Redesigning a minibinder for adenosylcobinamide kinase

The target is adenosylcobinamide kinase from Salipaludibacillus.

Target sequence: MIVFISGGARSGKSRFAEAMTCDCYDESRRQGSGGKLIYVATARHTDLEMTERINRHRHERDEAWQTVEEPLDLLATVMTAGDGDVILIDCLTVWLNNRLFASNWNGENALLHELSEIMSQVDMKKLQLIFVSNDVNEGIPVDNELVTSYIATLERVHRFVVSQADHVYQVVAGIPIQWKGEGT

Starting binder, the first baseline: MTREELDEKAKELMKQLFKKFGLPEEDFEEDVDFFLKQIKDITDEEEVTKALIFFIAELSSPG

Computed backbone of the complex, before any changes:
């Protein structure tokens, strides 16, 4: 199962995603699954002052989660997952930043191929994979070529993940709106 | 480019990105002051822009 959750800054998207992932895990255990509950952090901790500033806007994670720090290689993380694992990836926005500006960046098509391989692993291992990302407001001009390229690539990643997802949510002011999967 | 010119360009670009990612306008002056301290030793405009995208992505990530 693949879920995509988006929202604006401070929308409650991470809290909703964590709660949903816990619910998916609890349901899978009731059905006899031995899978783990995994939080994948894509953020890099580069210095204490920046980490402290960023964490001022974050809530604490529940201790029941097994945390994996992986800023770059989401495919390797999913490849090491066990059958029936329930995995929250927080988030695609930061992950793309890490990938796009890495010295070994190999273009959007290679990135999307890697995401396709991740989706194949979900099916083979009966994983539940929940993605979190950030909404990008339409019609807001940005006067920078590098920023425009980042945003365009992020939107392409979003379109691909949404196309593969069984469920799609947008969190607006703490309220989840389901855009895909209600009729299936 | 001078430090002042680089900082002013970064501030203007950050203002656009706050709107683009829906970040709270009331936090803007504090967040820009913090960011400018983080980049004080970065003199290349492209590297400042990459650092800014990273900062915005991190600020936007928390729920």
């Amino acid at each position: 199962m693949i879920v995509f959750i988006s929202g604006g800054a401070r929308s409650g998207k991470s809290r909703f995603a964590e709660a949903m992932t816990c619910d998916c895990y609890d349901e899978s255990r009731r059905q006899g699954s031995g899978g783990k509950l995994i939080y994948v952090a894509t953020a890099r901790h580069t210095d204490l002052e920046m980490t402290e500033r960023i964490n001022r806007h974050r809530h604490e994670r529940d201790e029941a989660w097994q945390t994996v720090e992986e800023p770059l290689d989401l495919l390797a993380t999913v490849m090491t997952a066990g059958d029936g694992d329930v995995i929250l990836i927080d988030c695609l926005t930061v992950w793309l930043n890490n990938r796009l500006f890495a010295s070994n960046w190999n273009g959007e098509n290679a990135l999307l191929h890697e995401l396709s391989e991740i989706m194949s692993q979900v099916d083979m291992k009966k994983l539940q994979l929940i993605f979190v990302s950030n909404d990008v407001n339409e019609g807001i001009p940005v006067d920078n070529e590098l920023v425009t390229s980042y945003i365009a690539t992020l939107e392409r990643v979003h379109r691909f993940v949404v196309s593969q997802a069984d469920h799609v949510y947008q969190v607006v002011a703490g309220i989840p709106i389901q855009w895909k999967g209600e009729g299936t | 480019m001078t430090r002042e010119e680089l900082d002013e360009k970064a501030k203007e670009l950050m203002k656009q990105l706050f709107k683009k990612f829906g970040l709270p306008e009331e936090d803007f002056e504090e967040d820009v002051d913090f960011f400018l301290k983080q980049i004080k030793d970065i003199t290349d405009e492209e590297e400042v822009t990459k650092a800014l995208i990273f900062f915005i992505a991190e600020l936007s990530s928390p729920g």

All structures and binding outcomes here are predictions from a modeled interface, not measurements.

Problem: Binder Asp27 forms a salt bridge with target Arg10, while Ser61 only grazes the target. Mutating Asp27 to Trp and Ser61 to Arg would impair recognition. True?

Solution: True, predicted recognition is impaired. Trp27 lies against target Ala9, Arg10, Arg56 and His57, and Arg61 pairs with target Asp90. These gains may not repay the lost salt bridges from Asp27 and from binder Glu30 to target Arg53.

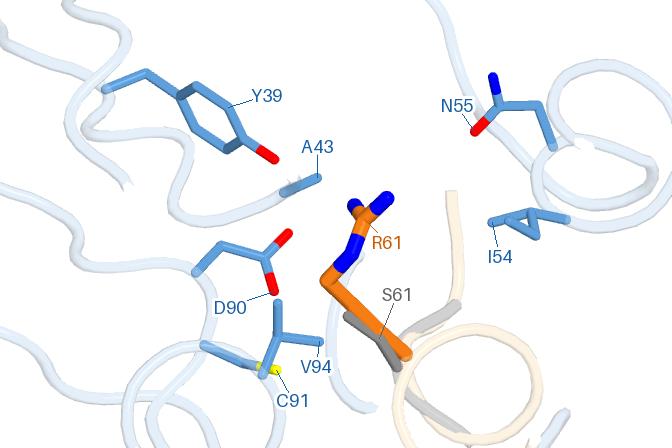
Ser61 to Arg near target Asp90, Cys91 and Val94, with the old side chain gray, the new one orange and target residues blue. These views use one predicted model apiece and draw its polar contacts as dashes; some don't hold up in repeat predictions, and the text doesn't count them.

Problem: Glu58, in the binder's third helix, rests against target Ala43, Ile54 and Val94. How would you describe the impact of Glu58 to Leu?

Solution: Negative, according to the prediction. Of those partners, leucine keeps only Ile54, so lost packing probably outweighs the added hydrophobicity.

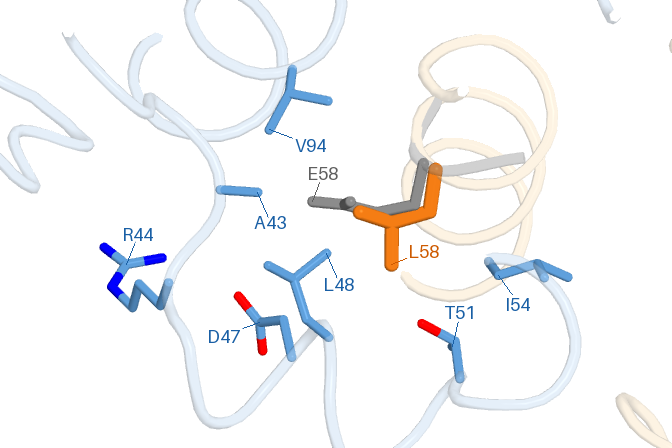
Glu58 to Leu near target Ala43, Ile54 and Val94.

Problem: Phe34, in the binder's second helix, contacts target Glu49, Met50 and Arg53. What is your call on Phe34 to Asn: keep, cut or indifferent?

Solution: Keep; predicted binding improves, and this variant becomes the baseline. Asn34 makes no lasting contact, but binder Phe54 reaches target Asn98, and Pro62 gains a backbone hydrogen bond with target Arg10. Removing the ring may let the binder settle differently.

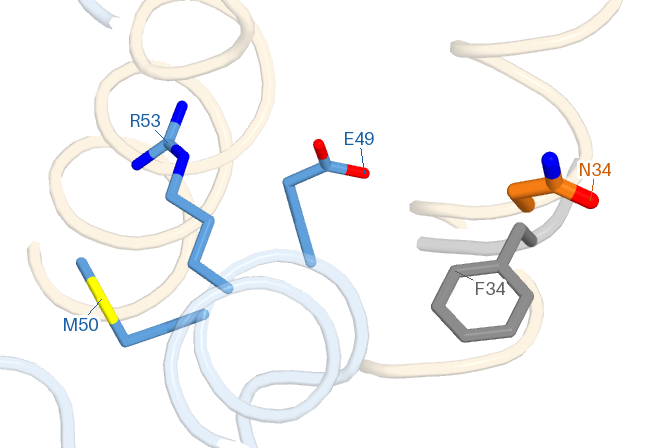
Phe34 to Asn near target Glu49, Met50 and Arg53.

Problem: Phe21, in the binder's first helix, nestles against target Val136, Ile151 and Leu154, and Gly22 brushes target Asn137. Is Phe21 to Arg with Gly22 to Glu a neutral change?

Solution: No, it is predicted to be highly detrimental. The binder shifts, Arg21 hydrogen bonds to the backbone of target Asp135, and Glu22 finds no stable partner. A charged side chain probably suits the hydrophobic patch poorly, though losing the flexible glycine could also matter.

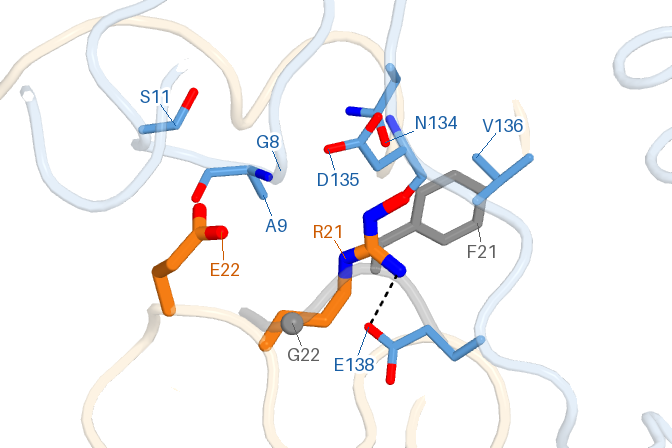
Phe21 to Arg and Gly22 to Glu near target Asn134, Asp135 and Val136, with the old binder laid onto the new pose.

Problem: In the current baseline, binder Glu58 sits near the similarly charged target Asp47. Can you tell whether Glu58 to Leu compromises binding here?

Solution: Yes, predicted binding is compromised. Leu58 contacts Asp47 without the repulsion, but binder Phe54 loses target Asn98 and Phe101, which may cancel the benefit.

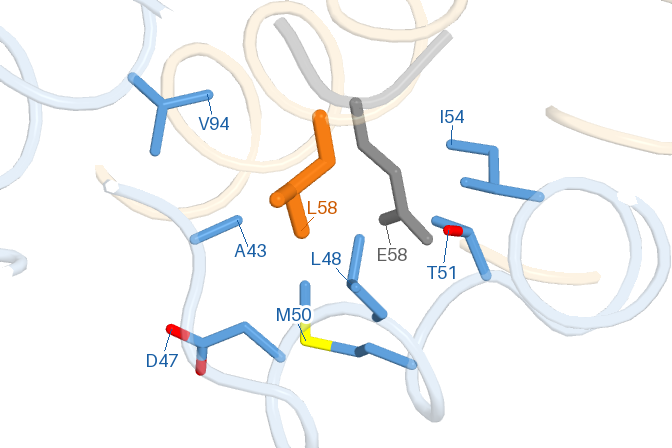
Glu58 to Leu near target Asp47, Ile54 and Val94.

Problem: Binder Lys50 lies along target Phe101 and Leu146. Ser60 touches target Asn134, and its backbone hydrogen bonds to target Lys13. Could Lys50 to His with Ser60 to Met cost the binder some grip?

Solution: Yes, the modeled grip loosens greatly. His50 keeps both partners, while Met60 keeps Asn134 but loses the bond to Lys13. Crowding at position 60 is plausible, but neither mutation is tested alone.

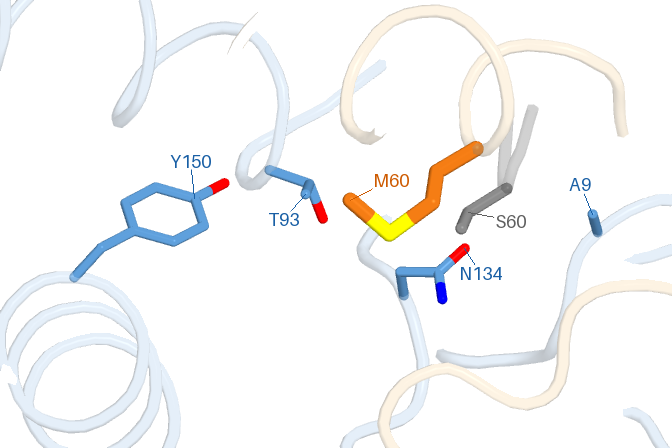
Ser60 to Met near target Thr93, Asn134 and Tyr150.

Problem: Binder Leu23, in a loop, skims target Ala9, and Glu26 skims target Arg10. Mutating Leu23 to Asp and Glu26 to Ala would impair recognition. True?

Solution: True, predicted recognition suffers badly. Neither new residue holds a contact, the binder moves, and its Asp27 loses the salt bridge with target Arg10. The original residues may help position this region despite hardly touching the target.

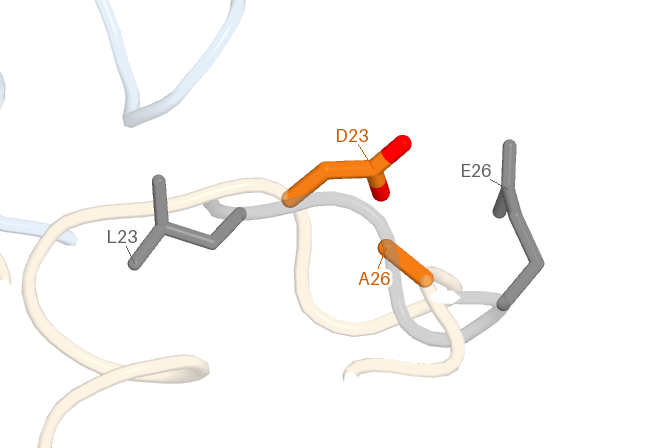
Leu23 to Asp and Glu26 to Ala, with the old binder laid onto the new pose and no target residue close enough to draw.

Problem: Binder Lys20 contacts target Val136, Asn137, Ile140, Val142 and Ile151, while Ser60 meets target Lys13 and Asn134. How would you describe the impact of Lys20 to His with Ser60 to Val?

Solution: Strongly negative in the model. His20 retains hydrogen bonds to the target backbone but no longer packs against Val136, Asn137 or Val142, suggesting that lysine's long chain fits better. Val60 keeps both partners, though its bulk may contribute to the decline.

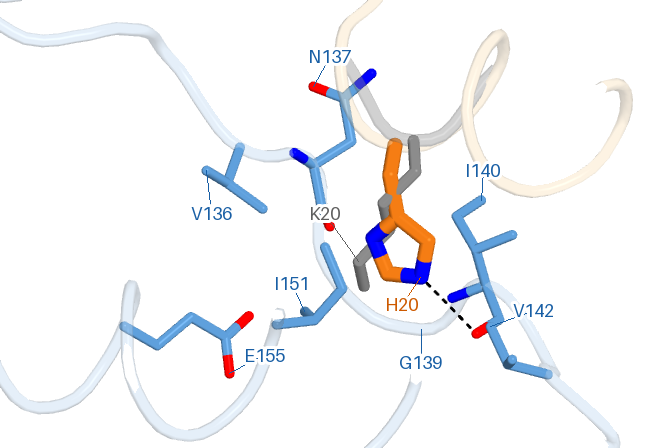
Lys20 to His near target Val136, Asn137, Ile140, Val142 and Ile151.

Problem: Binder Ala57 lightly touches target Thr93, Val94, Asn97 and Asn134, and Glu58 remains near target Asp47. Ala57 to Phe with Glu58 to Met: keep, cut or indifferent?

Solution: Cut; predicted binding worsens sharply. Phe57 reaches target Thr93, Asn134 and Tyr150, and Met58 reaches target Glu49 and Met50. However, binder Leu17 loses target Val147 and Phe21 loses target Leu154, so the new ring may wedge the first helix away.

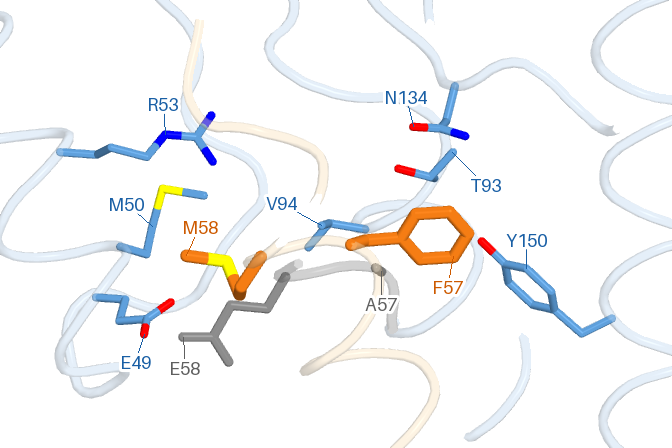
Ala57 to Phe and Glu58 to Met near target Met50, Thr93, Asn134 and Tyr150.

Problem: Binder Phe54 rests on target Asn97, Asn98 and Phe101, with Glu58 still near target Asp47. Is Phe54 to Lys with Glu58 to Leu neutral for binding?

Solution: No, it is predicted to be beneficial, and both mutations enter the baseline. Lys54 forms a salt bridge with target Asp47, despite nearby target Arg44, and Leu58 packs against Asp47 and Val94. Since Leu58 alone fared worse, the gain likely depends on Lys54, by itself or in partnership with the leucine.

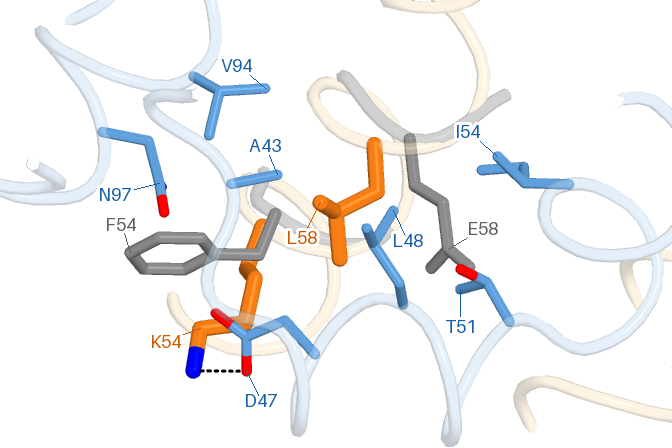
Phe54 to Lys and Glu58 to Leu near target Asp47, Val94 and Asn97.

Problem: Binder Phe21 now contacts target Asn134, Val136, Ile151 and Leu154, and Lys50 contacts target Phe101 and Leu146. Does Phe21 to Trp with Lys50 to Arg compromise binding?

Solution: Yes, computed binding is weaker. Arg50 keeps the same neighbors, while Trp21 gains target Tyr150 but gives up Asn134 and Leu154. The larger ring may fit less well.

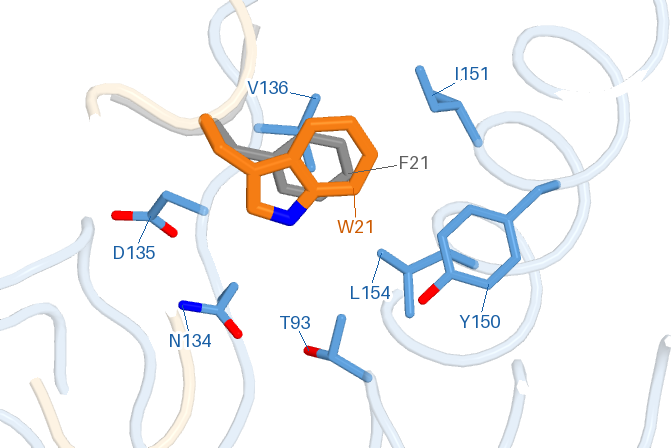
Phe21 to Trp near target Val136, Tyr150, Ile151 and Leu154.

Problem: Binder Lys19 hydrogen bonds through its backbone to target Asn137. Could Lys19 to Leu cost the binder some grip?

Solution: No, the predicted grip stays about the same, and the baseline stands. Leu19 adds contact with target Ile140 and preserves the bond, which presumably needs no particular side chain.

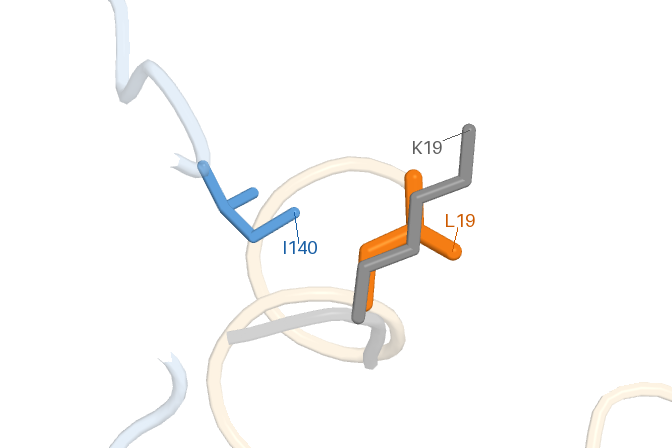
Lys19 to Leu beside target Ile140.

Problem: Binder Asn34 has no persistent contact, and Pro62, near the chain's end, hydrogen bonds through its backbone to target Lys13. Mutating Asn34 to Gln and Pro62 to Gln would impair recognition. True?

Solution: Not true; predicted recognition improves, and both mutations join the baseline. Gln34 only brushes the target. Gln62 keeps the Lys13 bond, adds a backbone bond with target Arg10 and lies against target Ile54 and Asn55. Replacing rigid proline may help the tail settle, though the two effects are not separated.

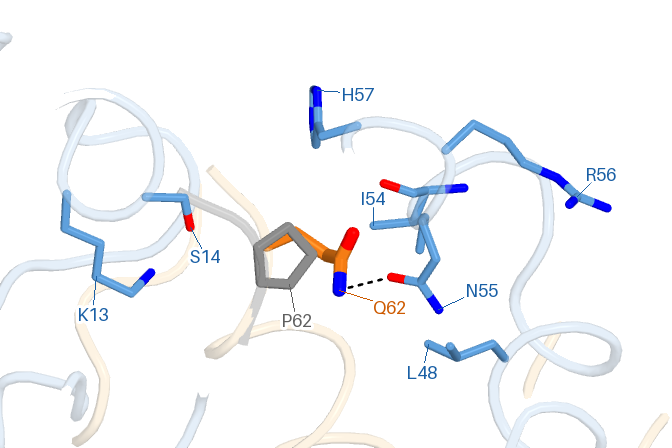
Pro62 to Gln near target Lys13, Ile54 and Asn55.

Problem: Binder Phe21 covers target Asn134, Val136, Ile151 and Leu154, while Asp31 forms a salt bridge with target Arg53. How would you describe the impact of Phe21 to Thr with Asp31 to Trp?

Solution: Negative, as modeled. Thr21 merely grazes target Gly8 and Ala9, and Trp31 leans on target Thr51 and Arg53. Lost hydrophobic packing and the lost charge pair could each contribute.

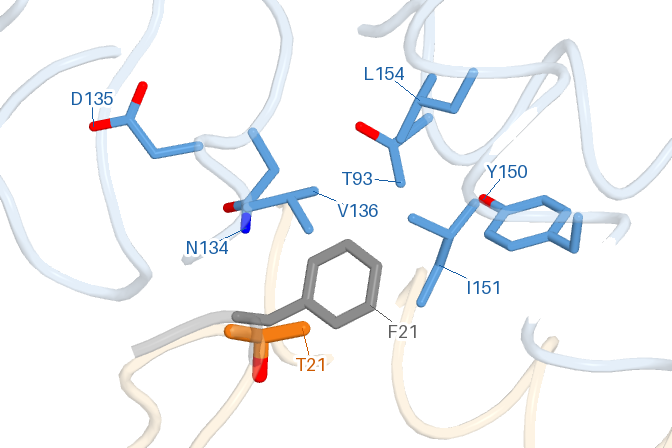
Phe21 to Thr near target Val136, Ile151 and Leu154.

Problem: Binder Glu46 just reaches target Leu146, and Leu59 rests on target Ile54. Glu46 to Leu with Leu59 to Asp: keep, cut or indifferent?

Solution: Indifferent; predicted binding is essentially flat, so the baseline stays. Leu46 remains peripheral, and Asp59 trades its packing for a salt bridge with target Arg10, perhaps an even exchange.

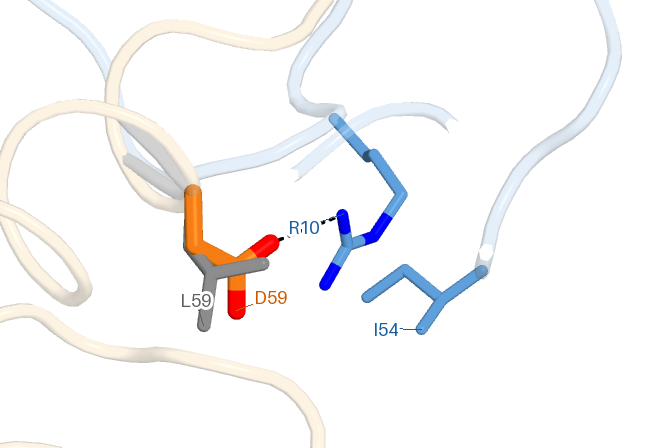
Leu59 to Asp near target Arg10 and Ile54.

Problem: Binder Phe21 still contacts target Asn134, Val136, Ile151 and Leu154, and Leu58 contacts target Asp47 and Val94. Is Phe21 to Gln with Leu58 to Asn neutral?

Solution: No, it is predicted to be detrimental. Gln21 retains only Ile151, and Asn58 hardly reaches its partners. Both polar replacements probably sacrifice useful packing.

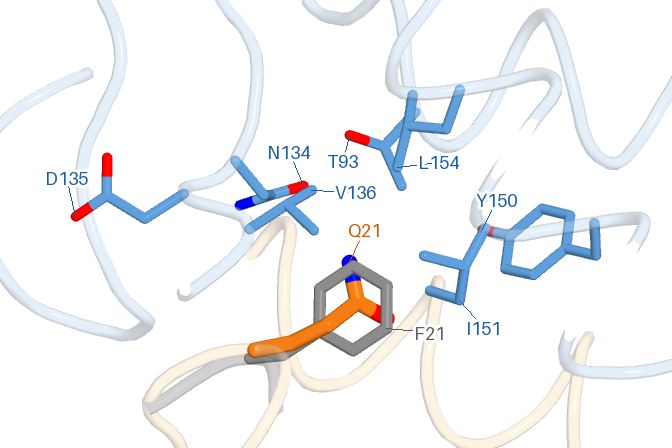
Phe21 to Gln near target Val136, Ile151 and Leu154.

The best design carries Gln34, Lys54, Leu58 and Gln62. It is predicted to bind far better than the starting binder, with a confidently modeled interface.

Final sequence: MTREELDEKAKELMKQLFKKFGLPEEDFEEDVDQFLKQIKDITDEEEVTKALIKFIALLSSQG

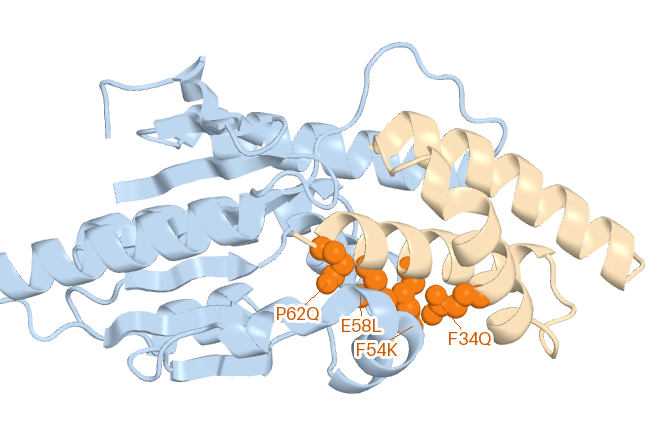
The final complex, with the target pale blue, the binder pale orange and side chains that differ from the start as orange spheres.

For this target, the predictions favor phenylalanine at binder position 21, against target Val136, Ile151 and Leu154, and a long lysine at 20, along the target loop from Val136 to Val142. Every replacement there fared worse, although each came with a second mutation. Binder Leu13, Leu17 and Ile53, never varied, supply hydrophobic contact around target Val147.

The predictions also favor Lys54 facing target Asp47 with Leu58 beside it, acidic residues at 27, 30 and 31 facing target Arg10 and Arg53, a polar amide at 34, and a tail with Gln62 that hydrogen bonds to the target from Arg10 to Ser14. Binder positions 19, 46 and 59 appear more tolerant. The modeled results argue against enlarging Ala57 or Ser60, changing Leu23 and Glu26 together, or introducing Leu58 while Phe54 remains.